# Fitting a minibinder to a Rho-binding antiterminator

The target is a Rho-binding antiterminator from Cytophagales. The site on it is a short helix, the loop that follows, and a neighboring strand. The binder is a helical minibinder of 82 residues. Every structure here, and every effect on binding, is predicted by computer rather than measured.

Target sequence: MNKAKPYNPINCSLYDYLEAWAVTQTPCKVTYLDAQNKEAYFTKTIVDLYIKDKVEYVKWNDGSSLRLDQLIEINGVRFWGMTC

Starting binder: GNNGASEAMIIMIIIKIIRFFKRKIRKGQASGRELIKKIFEEILEAEDFSEEEREIIAKLVRKAYRFVIRRMRRRGFRRRRR

Folding the sequences together gives this model.
């Protein structure tokens, strides 16, 4: 359960990586902030990038989704704390 | 040539290709085939890829085109940018 109302869009350069990883089907080693605000980890591939109610999501190969602002790091690329 | 195209190199090339497709398709320009031809002529020509590597990249270029075109036709993918 993350920030259902206040969503902060990620840097567009970071979004470019998500698109490329989706196209190439690159395994994503993901560090993210779960619903209990704890760091969690998995490795999955991206099957979709979508927007619902003005919030951006990544959909993984198991059908699960994360808000893009839950992402901390993927494949050595830092998402959280990134300033534009 | 250098046959060891790294995963990172391929990712950066695909980012460039996606940006190219977005720009051209947004303008309502050339067909997909013409855009793919330009990518090979302008972006990939300087790289010394083997025939096998070129085939792999050609498949990824076509996937990138389909990815971009589907997103630009779907409201949920193109509503926000920074």
């Amino acid at each position: 359960m993350n920030k259902a109302k206040p969503y902060n869009p990620i840097n567009c350069s970071l979004y470019d990586y998500l698109e490329a990883w989706a196209v190439t089907q690159t395994p994503c080693k993901v560090t993210y902030l779960d619903a209990q605000n704890k760091e969690a980890y998995f490795t999955k591939t991206i099957v979709d990038l979508y927007i619902k109610d003005k919030v951006e999501y990544v959909k993984w190969n198991d059908g699960s989704s994360l808000r893009l602002d839950q992402l901390i790091e993927i494949n050595g690329v830092r998402f959280w704390g990134m300033t534009c | 040539g250098n046959n060891g195209a790294s995963e990172a190199m391929i990712i950066m090339i695909i980012i460039k290709i996606i940006r190219f497709f977005k720009r051209k398709i947004r303008k309502g320009q050339a067909s997909g085939r013409e855009l793919i031809k330009k990518i090979f002529e302008e972006i990939l020509e300087a790289e010394d890829f083997s025939e096998e590597e070129r085939e792999i990249i050609a498949k990824l270029v076509r996937k990138a085109y389909r990815f971009v075109i589907r997103r630009m036709r779907r409201r949920g993918f193109r509503r926000r940018r920074r």

The target's helix offers a mostly nonpolar patch made of Y17, A20, W21, V23 and T24, with acidic D16 and E19 alongside and D48 on the strand. The binder lays helices 1 and 3 against this surface, and an arginine-rich tail follows helix 3. Each mutant is made from the best design so far and compared with it, and all edits are to the binder.

## Where helices 1 and 3 meet the target

The first mutant combines L60Y and F67S in helix 3. L60 rests on the target's T24, while F67 covers its E19, A22 and V23. The pair ranks worse. The binder shifts, and although Y60 reaches the target's V23 as well as T24, S67 only grazes E19 and V23. Losing the broad phenyl ring is a plausible cause, but the two edits are not tested separately.

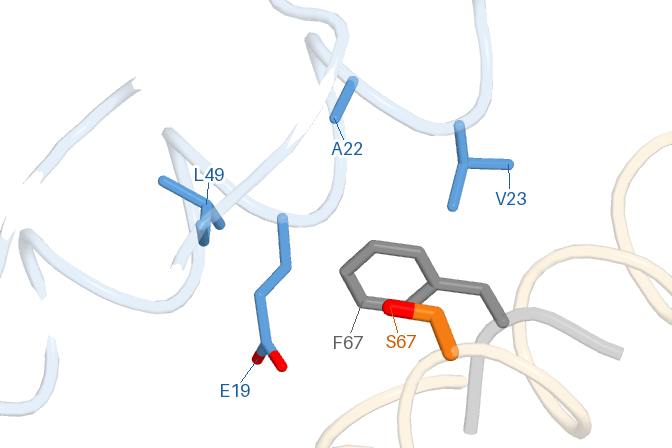
F67S beside the target's E19, A22, V23 and L49, with the old side chain in gray, the new one in orange and target residues in blue. Throughout, dashed lines are the polar contacts of just the one model drawn; only those that persist from model to model count as bonds in the text.

Next come I18K and R82W. I18, in helix 1, packs against the target's E19, and R82, at the tip of the tail, has no regular partner. Computed binding drops sharply, and the model cannot place the binder with confidence. A lysine near a glutamate sounds attractive, but this spot may need isoleucine's nonpolar bulk more than a charge. The tail edit could also contribute.

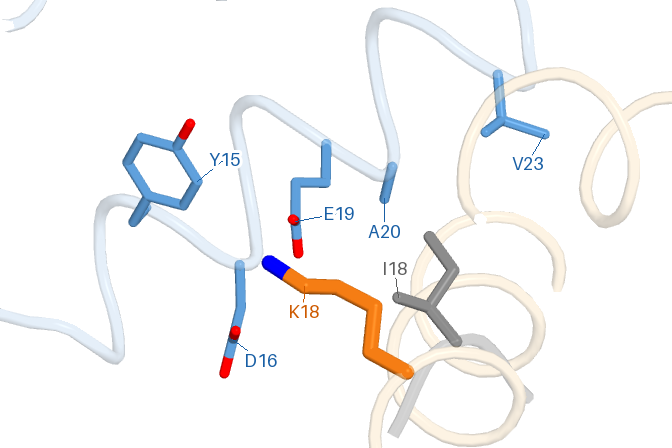
I18K, laid onto the earlier design's pose, near the target's Y15, D16, E19, A20 and V23.

L60F puts an aromatic ring in place of the leucine that leans on the target's T24. The ranking stays about level, so leucine is kept. F60 packs on the same threonine, and the binder's R78 picks up contacts while its I11 loses the target's A20. Position 60 seems to have room for a ring without profiting from it.

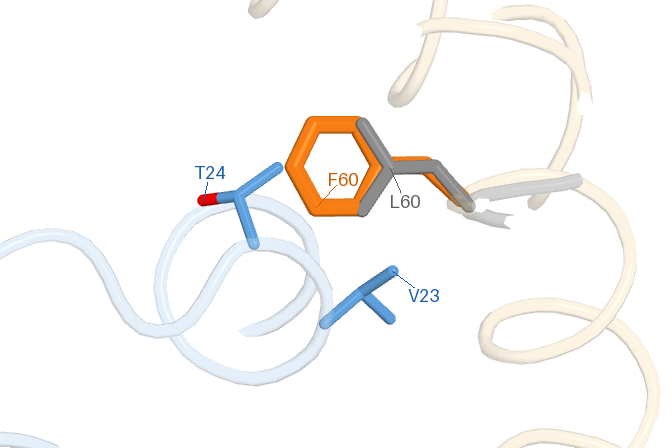
L60F next to the target's V23 and T24.

I10L changes a helix 1 residue that only brushes the target's T24. This mutant ranks worse. L10 makes no lasting contact with the target, and so small a loss hardly explains the result. Leucine branches farther from the backbone than isoleucine, which might alter local packing.

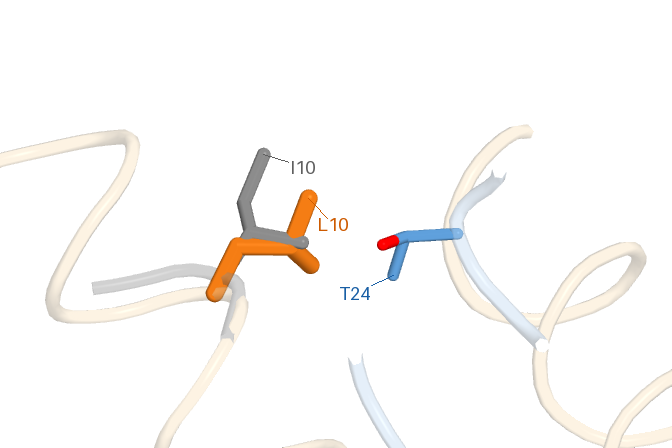
I10L near the target's T24.

## The tail and the helix 1 face

F77H and R79L both fall in the tail. F77 lightly touches the target's Y15, L49, Y50 and I51, whereas R79 has no steady contact. Computed binding goes down. Neither new residue settles on the target, and at the other end of the interface the binder's I11 lets go of the target's Y17 and A20.

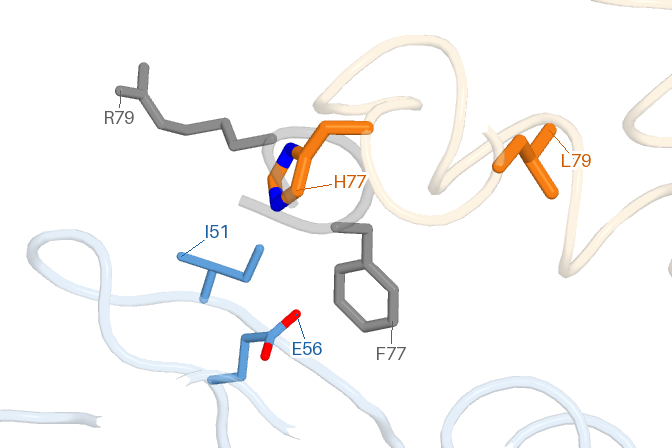
F77H and R79L near the target's I51 and E56, with the old binder laid onto the new pose.

F77H on its own changes that same lightly touching phenylalanine and leaves R79 in place. It too ranks worse, so the histidine is enough to cause a decline. H77 finds no stable partner, and the binder's I11 again loses the target's A20. The more polar ring may be a poorer match for the largely nonpolar residues that F77 skims.

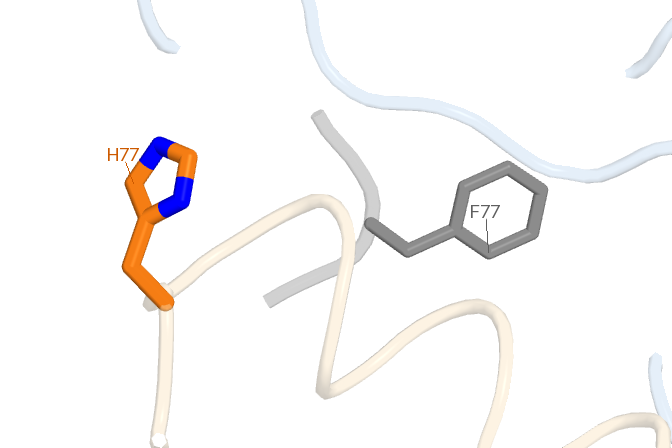
F77H, with the old binder laid onto the new pose and no target residue close enough to draw.

In helix 1, I14W replaces an isoleucine seated on the target's A20, V23 and T24. The mutant ranks far worse, and no reliable binding pose emerges. Position 14 sits directly against the target's helix, where there is probably too little room for tryptophan's double ring.

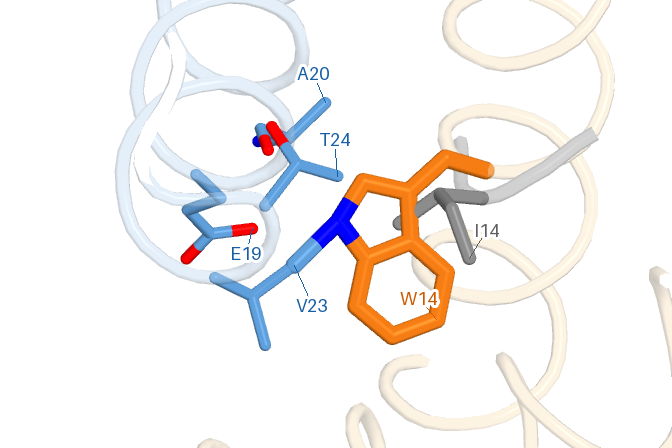
I14W with the target's E19, A20, V23 and T24.

R82I swaps the terminal arginine, which has no consistent target contact, for a nonpolar residue. Computed binding falls. I82 is just as unattached, so the contacts offer no explanation. One possibility is that positive charge on the tail helps near an acidic site even without a fixed partner.

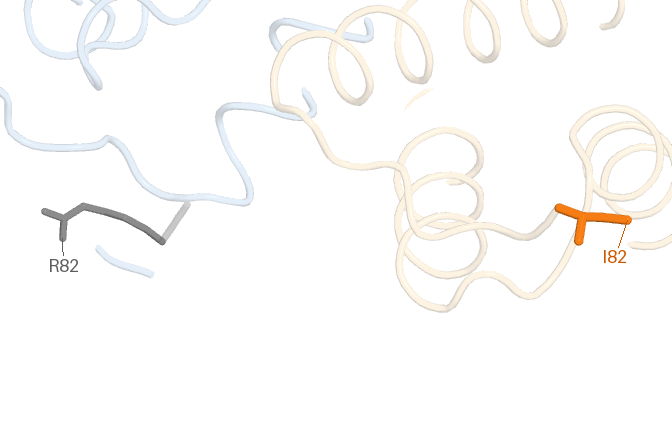
R82I, with the old binder laid onto the new pose and no target residue within drawing range.

The next mutant pairs I15A with R80F. I15 lies across the target's D16, Y17 and A20, while R80 in the tail holds nothing steadily. Computed binding goes down a long way. A15 reaches only D16, F80 finds no partner, and the binder moves, with its I11 losing the target's A20 and its I14 losing V23. Alanine probably leaves a gap in the middle of the interface, though R80F may share the blame.

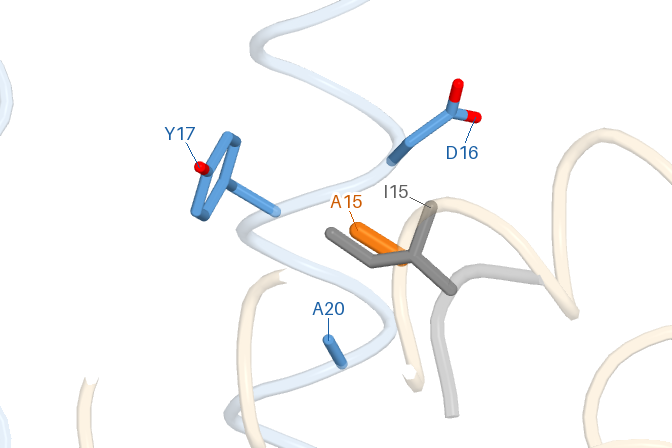
I15A against the target's D16, Y17 and A20.

F77L offers an aliphatic side chain in place of the ring that skims the target's Y15 and strand. The result ranks worse. L77 makes no steady contact, the pose shifts, and the binder's I11 comes off the target's Y17 and A20. Since leucine and histidine both fall short, the position may need phenylalanine's combination of a flat shape and a nonpolar surface.

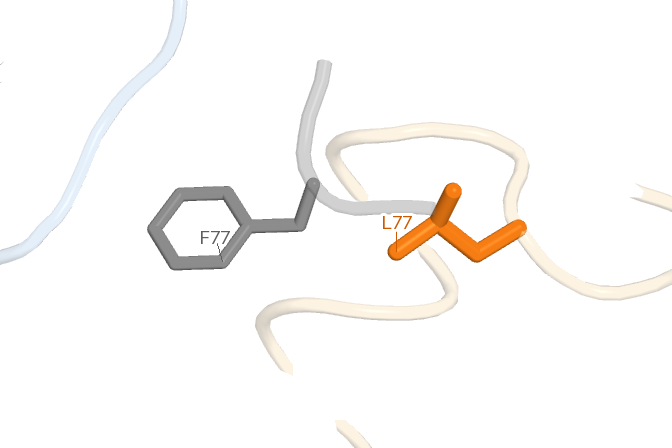
F77L, with the old binder laid onto the new pose and no target residue near enough to show.

I14M and R19V alter two helix 1 contacts at once: I14's packing on the target's A20, V23 and T24, and R19's salt bridge to its D16. Together they rank far worse. In the shifted pose, M14 and V19 only graze those partners, although the binder's K22 gains a salt bridge to D16. Valine cannot pair with an acid, and long, flexible methionine may seat poorly, so either edit could be responsible.

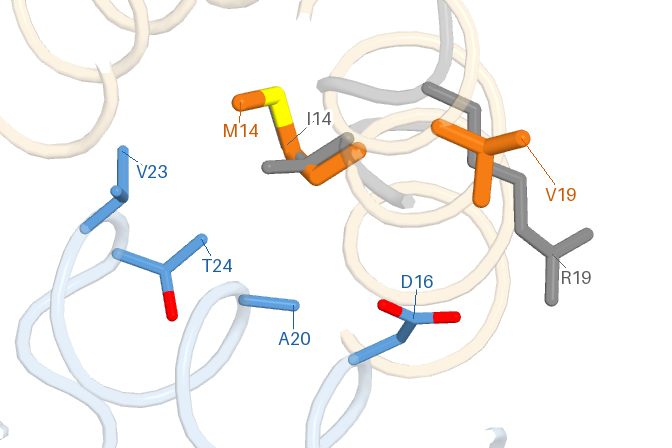
I14M and R19V with the target's D16, A20, V23 and T24.

A64S and F77M change a helix 3 alanine that packs on the target's V23 and the tail phenylalanine beside the target's strand. Computed binding falls steeply. S64 still touches V23, but the binder's I14 no longer does, and M77 has no lasting contact. Serine brings a hydroxyl to a nonpolar spot and methionine again removes the ring at 77. Their shares cannot be separated.

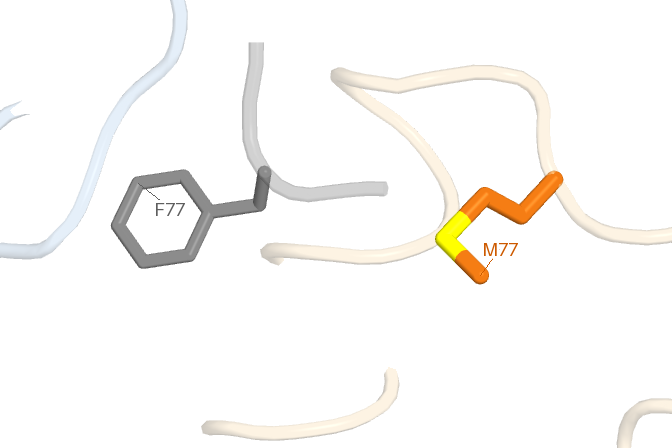
F77M, with the old binder laid onto the new pose and no target residue close enough to appear.

## Helix 1 and its charged edge

I14V comes with E41N. I14 sits on the target's A20, V23 and T24, and E41, in helix 2, has no steady contact with the target. Computed binding goes up, and this becomes the best design so far, with both edits carried forward. V14 keeps the same partners and N41 stays out of contact. Elsewhere, the binder's A64 loses the target's V23 and its R71 loses a hydrogen bond to Y15, so the contacts do not account for the gain. Compact valine may fit a tight seat more easily, or removing a negative charge may suit the acidic site.

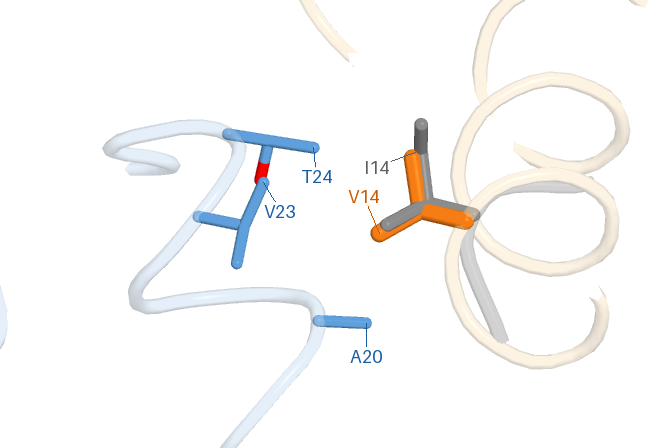
I14V on the target's A20, V23 and T24.

R19K exchanges one basic residue for another at the salt bridge to the target's D16. Computed binding is essentially unchanged, and arginine stays. K19 forms the same bridge, which suggests that the positive charge matters more than the group carrying it.

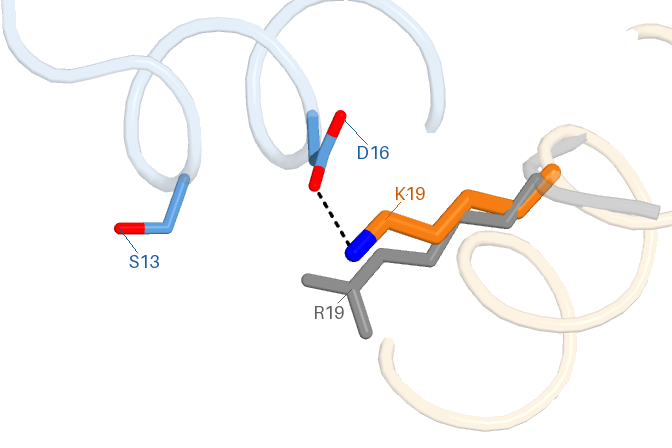
R19K near the target's S13 and D16.

E7R and K22S sit toward opposite ends of helix 1. E7 makes glancing contact with the target's T26, and K22 forms a salt bridge with its E19. The mutant ranks much worse. R7 gains a hydrogen bond to T26, but S22 loses hold of the target. The binder shifts, and its R71 trades the target's D48 for E19. Serine is probably too short to stand in for lysine, though the charge reversal at 7 may also play a part.

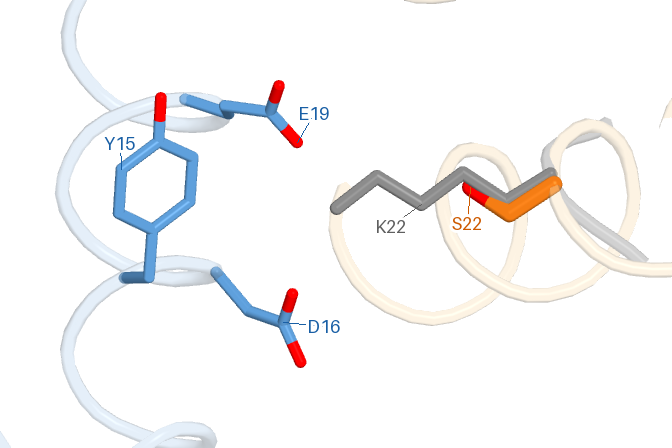
K22S near the target's Y15, D16 and E19.

Next are I11T and R71K. I11 packs on the target's Y17, W21 and T24, while R71, in helix 3, has a salt bridge to its D48 and a hydrogen bond to the backbone of its L49. The pair ranks about the same, and neither edit is kept. K71 preserves both interactions, whereas T11 retains only Y17. Threonine, small and branched like isoleucine, appears tolerable here despite the reduced packing, at least alongside R71K.

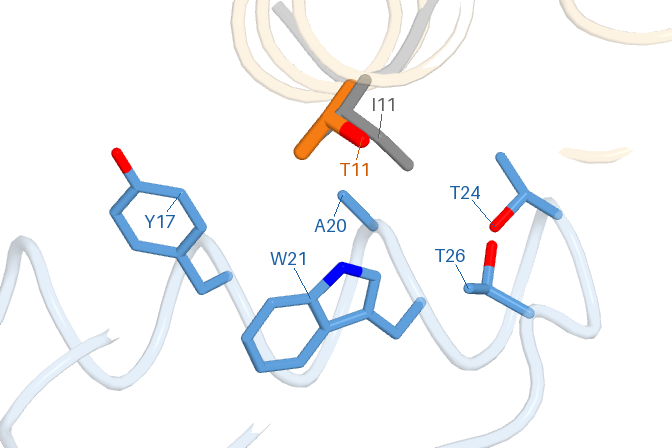
I11T among the target's Y17, A20, W21, T24 and T26.

I11K puts a lysine in the same place against the target's Y17, W21 and T24. Computed binding plunges, and the binder's position becomes uncertain. Unlike threonine, lysine is long and charged, and covering its charge with this largely nonpolar patch is likely to be costly.

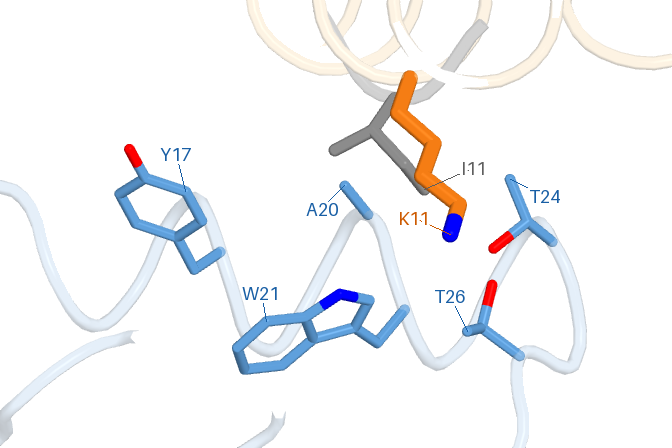
I11K among the target's Y17, A20, W21, T24 and T26.

## Around the target's E19

F67W enlarges the helix 3 ring, which in the best design so far packs on the target's E19 and V23. It ranks better and is carried forward. W67 keeps those contacts, extends to the target's A22, D48 and L49, and forms a hydrogen bond with E19. The likely advantage is that tryptophan spans the space between the target's helix and strand while offering a ring NH that phenylalanine lacks. This also fits the earlier decline in the mutant carrying little serine here.

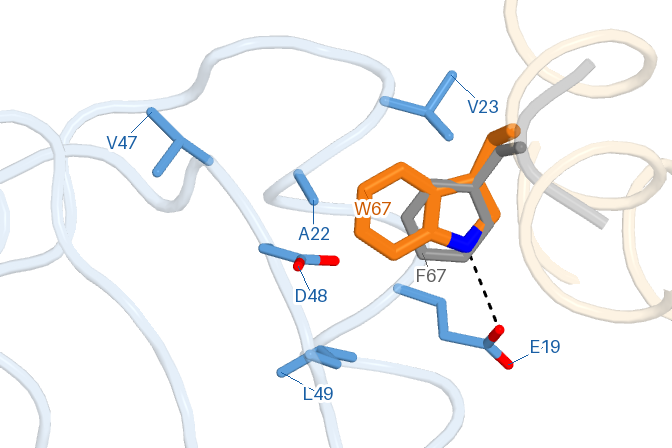
F67W with the target's E19, A22, V23, V47, D48 and L49.

K22H replaces the lysine that forms a salt bridge with the target's E19. The ranking hardly moves, so lysine remains. H22 makes a hydrogen bond to the same glutamate. A polar side chain that reaches E19 may be sufficient, which would also explain why serine lost contact.

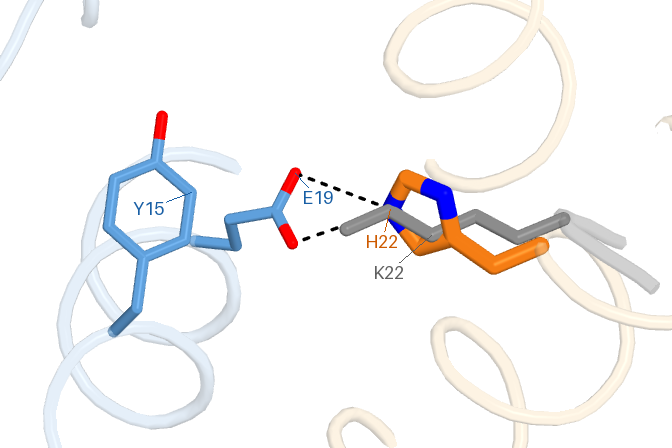
K22H beside the target's Y15 and E19.

## The whole interface

The best design overall carries I14V, E41N and F67W. It ranks far better than the starting binder, and its interface is predicted with confidence.

Final binder: GNNGASEAMIIMIVIKIIRFFKRKIRKGQASGRELIKKIFNEILEAEDFSEEEREIIAKLVRKAYRWVIRRMRRRGFRRRRR

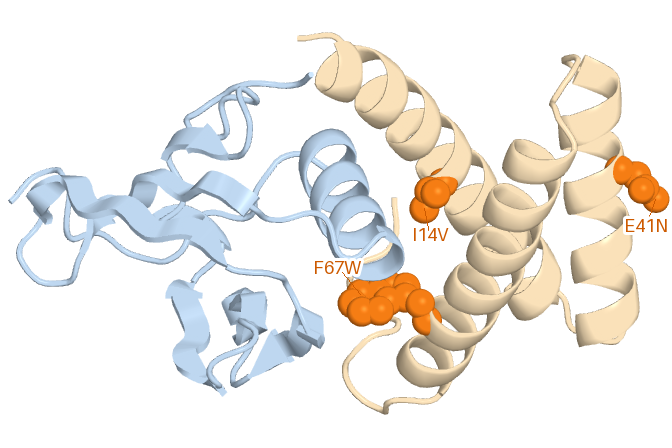
The final complex, with the target in pale blue, the binder in pale orange and the side chains that differ from the start as orange spheres.

The predictions favor a close, nonpolar fit along the target's helix. Binder positions 11, 14 and 15 cover the target's Y17, A20, W21, V23 and T24, with I18 packing on its E19. Isoleucine suits 11, 15 and 18, and a compact branched residue such as valine suits 14. Avoid tryptophan at 14 and lysine at 11. Methionine at 14, alanine at 15 and lysine at 18 also look risky, though each is seen only with a second edit.

On helix 3, the model prefers tryptophan at 67, where it bridges the target's helix and strand and hydrogen-bonds to the target's E19. This is the only gain traceable to a single edit. Position 60 accepts leucine or phenylalanine against the target's T24.

Around that core, the predictions favor basic or hydrogen-bonding side chains long enough to reach the target's acids: arginine or lysine at 19 for D16, lysine or histidine at 22 for E19, and basic residues at 71 and 74 for D48. It is also worth keeping the binder's I10, F77 and R82, the last of which pairs with the target's D16 in the final model. They make little or no contact at the start, yet replacing any one of them lowers computed binding.